Mutating a minibinder against a Polyporales protein

The target was a beta-glucuronidase C-terminal domain-containing protein from the fungal order Polyporales, possibly a single domain of it.

Target sequence: MAPLLILPNPRTVMASYYGGILVNNFIGSSGSAEIVELTIPDDNVSGYAAFEGNVLKRAVFINMHAWLLSSTGTRPFVHIDLLSTFSSKTASAKRLIINHADDTQNLTFAGQSFETSDARPTGKISQETIDLTKGLDIRSTEAVLLSF

Its site comprised a helical stretch from Ala15 to Ile27 and neighbouring strands bearing Glu37, Ser46, Tyr48 and Ile62. All structures and outcomes here were computed, not measured in an assay.

Starting binder sequence: MISIRRFNGLDVVIEVERDDDGDYAYVYFFVVDSDGSRRIIRRKRFEFDVDDDDDGKGSVVYIIKRFLRFLLDL

The predicted pose of the binder on its target:
């Protein structure tokens, strides 16, 4: 299991467990990650970067605009402009998919469900290659982990 | 176990445990003494869940932000 969380196995996986999974993947396993907060001009969007030995390894972007079960219309998204100042022009993306902010179940991370009897994931790992010169779209109430 | 180094000359190891009440993580700061033993110098606790059912601030994306900010403030 991920080293961030040591969970008792017999309980139903809670939605908060996905938060631990994403943060654990962001921190990585090297034991040397240093994290910083990025400046983003939207009060409901946050970004963080993880460095290992002054090398950018991962970034997470979090769209905290609420999309509730009671929300109507088309689900909004934000576009994050990822300038070409990165040393790489591509990154792989793992997405935290949440249908509604008030959901307690039916989440996935990187296409996998952790809502299993032993908290082991099911489903194929899904990640996408991001062209950093074209930026990144993130739906309301979702998060994206980039690996460089 | 997660190690985040924030301080010159100090080794900081973060051990996250879920306790019997459910959704907490405990973070221990320690130093390694000259004899190799660990001495805990600080403990902090993060609560994963908050009861907030009317504006979405109990959602997983807020938990992720709260946890990342908690880690930054160590």

The 74-residue binder laid its helix along this site. Each design was made from, and compared with, the best so far, called the reference. Mutated residues are always the binder's, and the residues they touch are the target's.

The first design combined Arg18Lys, Gly22Gln, Asp23Thr and Val61Tyr. Helix residue Val61 had packed against the target's Ile62, Met64, Thr141 and Glu142, while the others made little or no contact. What these mutations produced was far weaker predicted binding. No reliable pose emerged, perhaps because tyrosine was too large for the valine's enclosed position.

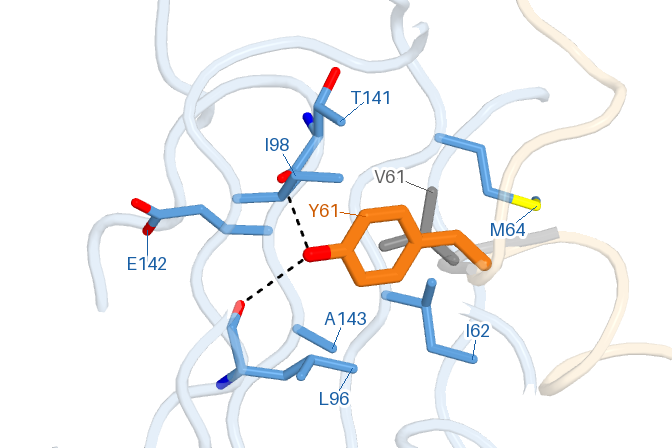
Val61Tyr near target Ile62, Met64 and Thr141, with the old side chain gray, the new orange and target residues blue. In every panel, a dashed line is a polar contact in that particular model; some don't hold up in repeat predictions, and the text doesn't count them.

Next came Asp51Tyr, in a loop without steady contact, and Val60Pro, at the start of the helix, where valine touched the target's Ala15, Tyr18 and Leu107. Under this pair, predicted binding was better, and the design became the reference. Pro60 kept those partners and added Leu96 and Ile98, while Tyr51 made no steady contact. Proline suits a helix's first turn, and its ring plausibly fitted this nonpolar pocket.

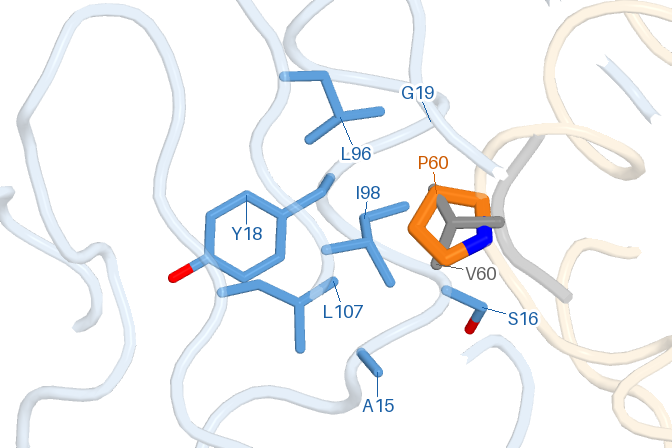
Val60Pro among target Ala15, Leu96, Ile98 and Leu107.

Ile63Ser and Leu68Arg altered two helix residues. Ile63 had rested on the target's Ser16, and Leu68 on Val23, Phe26 and Tyr48. Once both were in the sequence, affinity was expected to be far lower. The binder found no dependable placement. Burying arginine's charge in a hydrophobic patch was a likely cause.

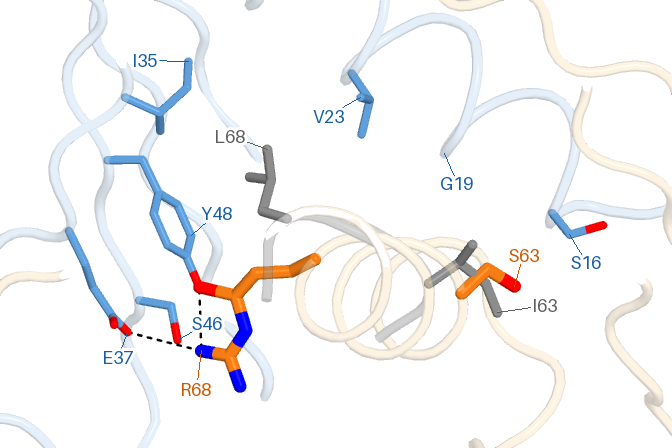
Leu68Arg and Ile63Ser with target Ser16, Val23 and Tyr48.

Arg5Pro and Glu17Tyr, at strand positions with little or no contact, accompanied Tyr62Phe and Lys65Pro. Tyr62 had hydrogen-bonded to the backbone of the target's Met64, and Lys65 to Ser46. The result was much weaker predicted binding. No pose was convincing, and prolines within a strand and a helix may have disrupted the fold.

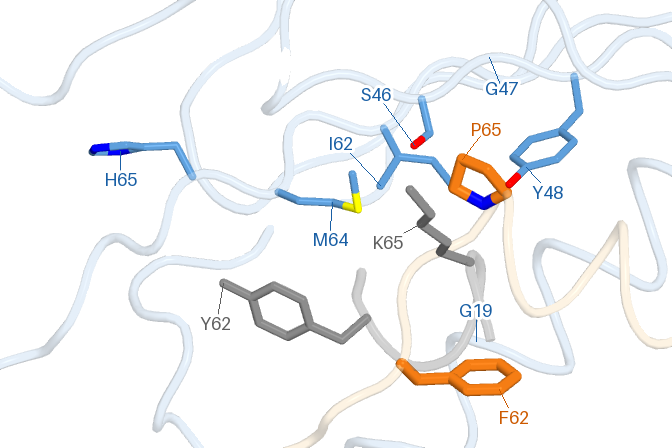
Lys65Pro and Tyr62Phe, laid onto the earlier pose, near target Ser46 and Met64.

Ile2Val and Ile64Val each removed one carbon. Ile2, in the first strand, had touched the target's Asn24 and Ile27, and Ile64, in the helix, Gly19, Leu22, Val23 and Ile62. Under these mutations, predicted binding was essentially unaffected, and the reference stayed. Val2 lost its contacts, but Val64 kept all its partners, suggesting that a smaller branched residue sufficed there.

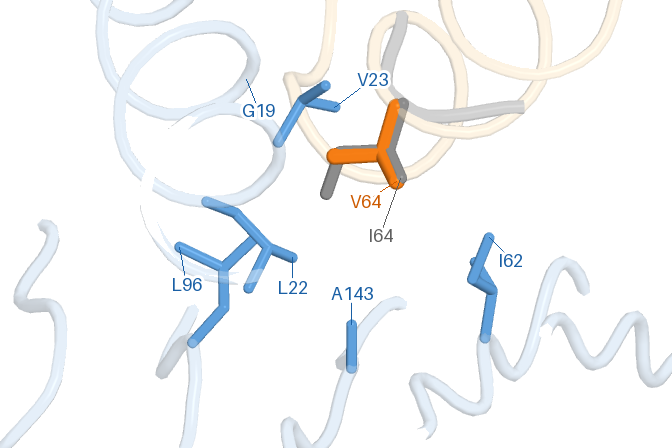
Ile64Val beside target Gly19, Leu22, Val23 and Ile62.

Ile4Thr and Val61Ala followed. Ile4 had leaned on the target's Ile27, and Val61 on Ile62, Thr141 and Glu142. With both in the sequence, expected affinity was lower. The binder shifted, Thr4 made no steady contact, and Ala61 reached only Thr141. Alanine probably underfilled a space that tyrosine had overfilled.

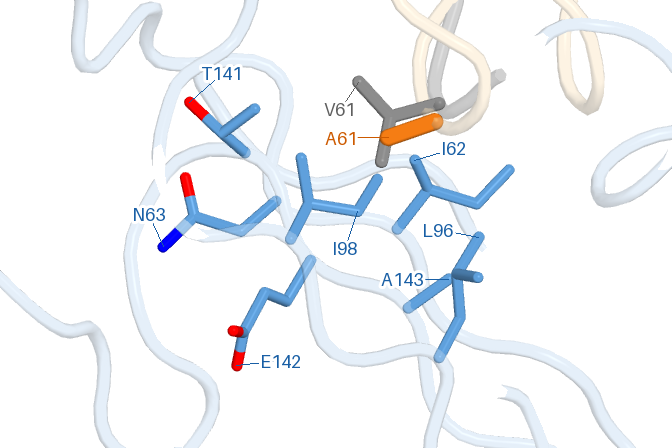
Val61Ala near target Ile62, Thr141 and Glu142.

Arg5Leu and Val16Glu changed strand residues that had only grazed the target's Gly31 and Leu5, respectively. What they produced was tighter predicted binding, and this design became the reference. In a shifted pose, the binder's Leu5 packed on the target's Asn24 and Ile27, while Glu16 hydrogen-bonded to Ser16 and the backbone of Tyr17. The sheet now appeared to complement the target's helix with both nonpolar and polar contacts.

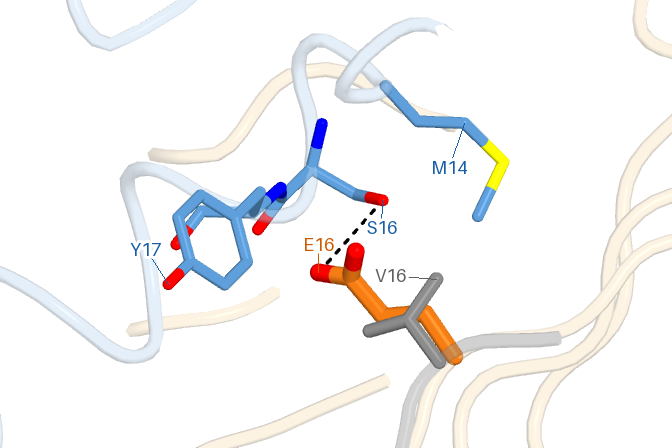
Val16Glu by target Met14, Ser16 and Tyr17, with the old binder laid onto the new pose.

The next design carried Leu5Ala, Asp55Glu, Leu68Lys and Leu71Asp. Loop residue Asp55 had scarcely met the target, whereas Leu5 and Leu71 both touched its Ile27, and Leu68 occupied the Val23 patch. Under these mutations, predicted binding was far worse. No credible pose remained, probably because one leucine was shortened and two others became charged against nonpolar surface.

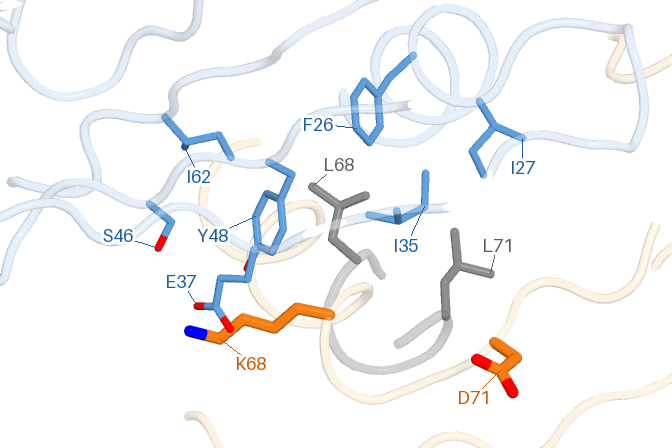
Leu68Lys and Leu71Asp near target Phe26, Ile27 and Tyr48.

Ile4Val was paired with Lys65Gly. Ile4 now only brushed the target's Asn24, while Lys65 hydrogen-bonded to Ser46 and lay against Tyr48 and Met64. Once these were in place, expected affinity was much lower. Gly65 hardly touched anything, and the binder moved, drawing Pro60 away from the target's Tyr18, Leu96 and Leu107. Glycine likely removed an anchor and loosened the helix.

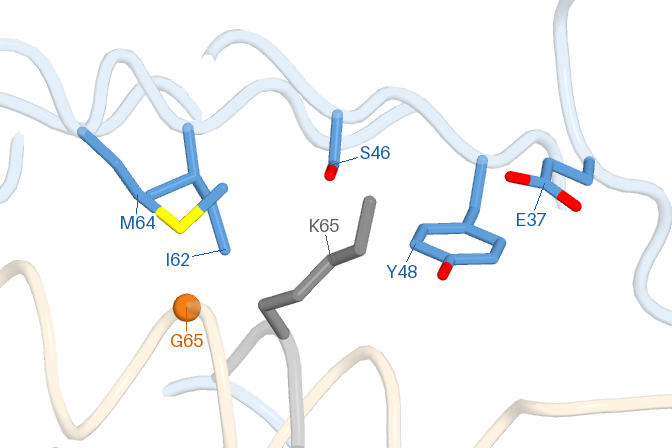
Lys65Gly beside target Ser46, Tyr48 and Met64.

Phe7Ala was tried with Ile63Ser. Phe7, in the first strand, had covered the target's Ile27 and Ile35, and Ile63 had touched Ser16. The pair produced weaker predicted binding. In the altered pose, Ala7 had no steady partner and Ser63 merely skimmed Gly19. Lost hydrophobic bulk at either position could explain the decline.

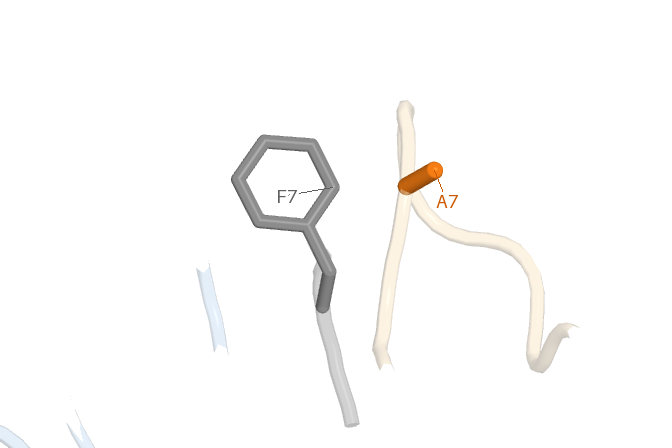
Phe7Ala, with the old binder laid onto the new pose and no target residue near enough to draw.

Lys65Leu and Leu68Phe replaced the helix residues that met the target's Ser46 and Phe26, respectively, and shared Tyr48. Under this pair, modelled binding was far worse. No trustworthy pose was found. Leucine could not supply lysine's hydrogen bond, and phenylalanine may have been too bulky despite being nonpolar.

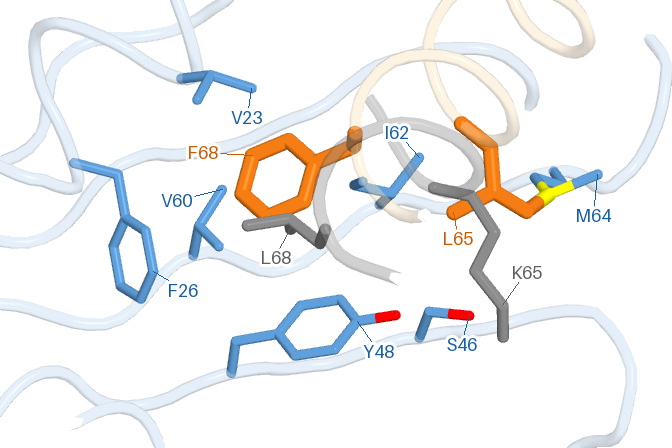
Leu68Phe and Lys65Leu with target Phe26, Ser46 and Tyr48.

Arg6Ala removed a strand side chain resting on the target's Gly31, and Leu68Thr shortened the one on Val23, Phe26 and Tyr48. With these in the sequence, affinity was predicted to be far lower. The pose changed, Ala6 made no steady contact, and Thr68 touched Val23 and Ile62 but neither aromatic ring. Threonine was probably too short to span the patch.

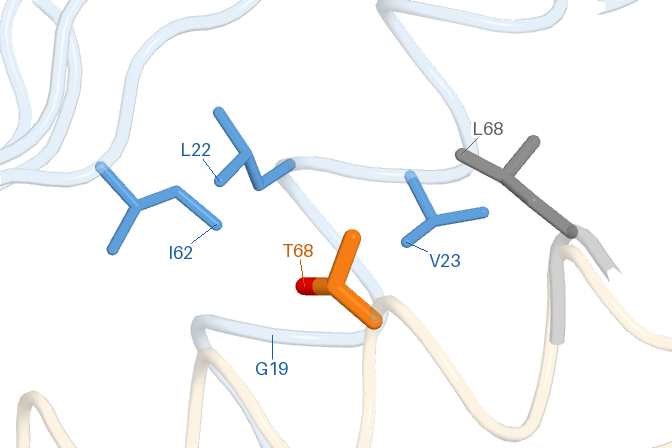
Leu68Thr near target Val23 and Ile62, with the old binder laid onto the new pose.

Another design combined Ile4Thr, Val32Leu, Ile64Thr and Arg69Asp. Ile4 had grazed the target's Asn24, and strand residue Val32 had no steady contact. Ile64 had packed around Leu22, and Arg69, in the helix, had formed a salt bridge with Glu37. What these produced was tighter predicted binding, making this the reference.

The binder shifted, and Thr4 made a backbone hydrogen bond with the target's Asn24. Thr64 retained Leu22 and Ile62, and Leu32 still lacked steady contact. Asp69 and Lys65 both hydrogen-bonded to the target's Tyr48. The new bonds may have outweighed the repulsion between Asp69 and Glu37, but no single mutation could be credited, and Ile4Thr had also appeared in a design predicted to bind less well.

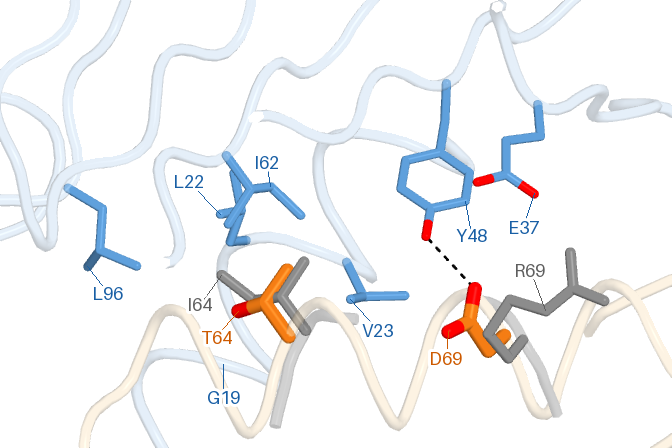
Ile64Thr and Arg69Asp with target Leu22, Glu37 and Tyr48.

Leu5Asn and Pro60Trp came next. Leu5 had touched the target's Asn24, and Pro60 had sat among Ala15, Leu96, Ile98 and Leu107. Under these mutations, predicted binding was far worse. Yet Asn5 gained hydrogen bonds, and Trp60 reached further, to Leu22 and Thr141 through Ala143. The contacts did not explain the loss, although tryptophan may have crowded the pocket.

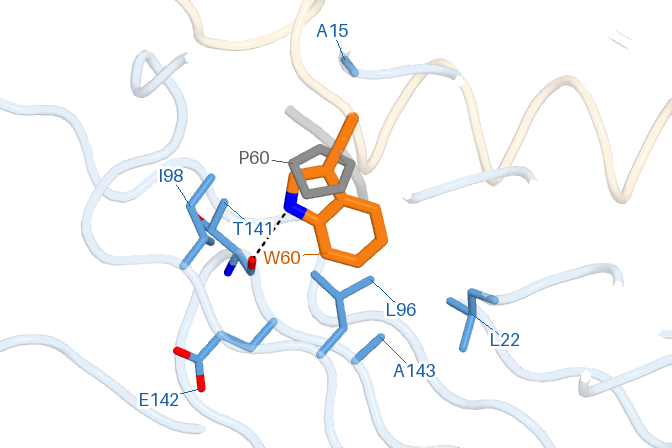
Pro60Trp among target Ala15, Leu96, Ile98 and Thr141.

Phe7Met, Arg18Tyr, Thr64Val and Asp69Trp were made together. Phe7 had touched the target's Ile27 and Ile35, Arg18 its Arg11, and Thr64 its Leu22 and Ile62, while Asp69 had bonded to Tyr48. Once these were in the sequence, expected affinity was far lower. The pose moved, Met7 kept only Ile35, Tyr18 lost steady contact, and Trp69 lacked the hydrogen bond. Val64 added contacts and had been tolerated earlier, so the other mutations were likelier causes.

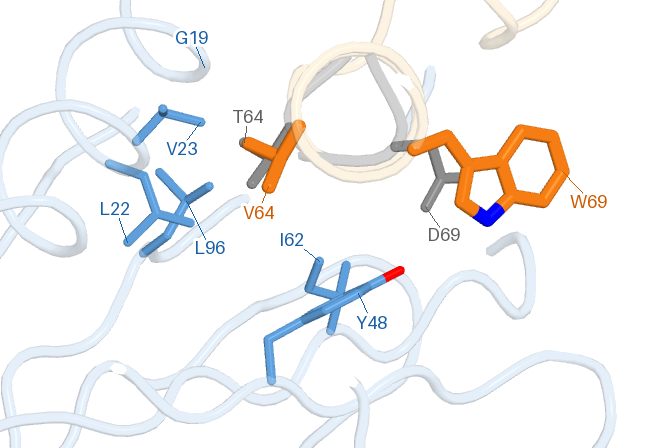
Thr64Val and Asp69Trp near target Leu22, Tyr48 and Ile62.

Leu5Tyr and Phe67Lys replaced a strand residue on the target's Asn24 and a helix residue on its Val23. They produced much weaker predicted binding. Tyr5 hydrogen-bonded to Asn24 and Lys67 still touched Val23, but the binder shifted, and its Ile14 and Glu16 lost packing against the target's Ser16. A bulky ring displacing the sheet, or a charge beside nonpolar Val23, could have been responsible.

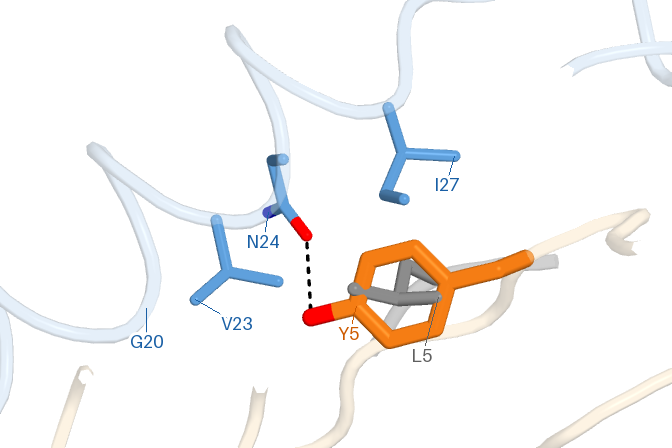
Leu5Tyr beside target Val23, Asn24 and Ile27.

The best design therefore carried Asp51Tyr and Val60Pro, then Arg5Leu and Val16Glu, then Ile4Thr, Val32Leu, Ile64Thr and Arg69Asp. It was predicted to bind far better than the starting design, with a confidently modelled interface.

Final binder sequence: MISTLRFNGLDVVIEEERDDDGDYAYVYFFVLDSDGSRRIIRRKRFEFDVYDDDDGKGSPVYITKRFLDFLLDL

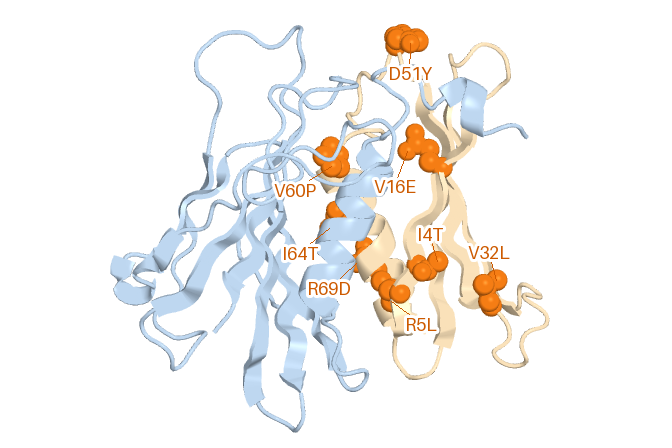
The final complex, with the target pale blue, the binder pale orange and side chains differing from the start as orange spheres.

Although every design changed several residues at once, the predictions favored a consistent surface. On the binder's helix, they favored compact proline at 60 for the target's Leu96 and Ile98 pocket, valine at 61, and a modest branched residue at 64 against Leu22. Lysine at 65 reached the target's Ser46 and Tyr48, and leucine at 68 spanned Val23, Phe26 and Tyr48. Nonpolar residues at 63, 67, 71 and 72 completed this face, while aspartate at 69 could bond to Tyr48 without a salt bridge to Glu37.

On the sheet, the predictions favored leucine at 5 and phenylalanine at 7 near the target's Asn24 and Ile27, and glutamate at 16 beside Ser16. They disfavored charges on the hydrophobic face, large rings at 60, 61 or 68, trimming of well-packed side chains, and proline or glycine in mid-helix. Additional contacts alone did not ensure tighter predicted binding.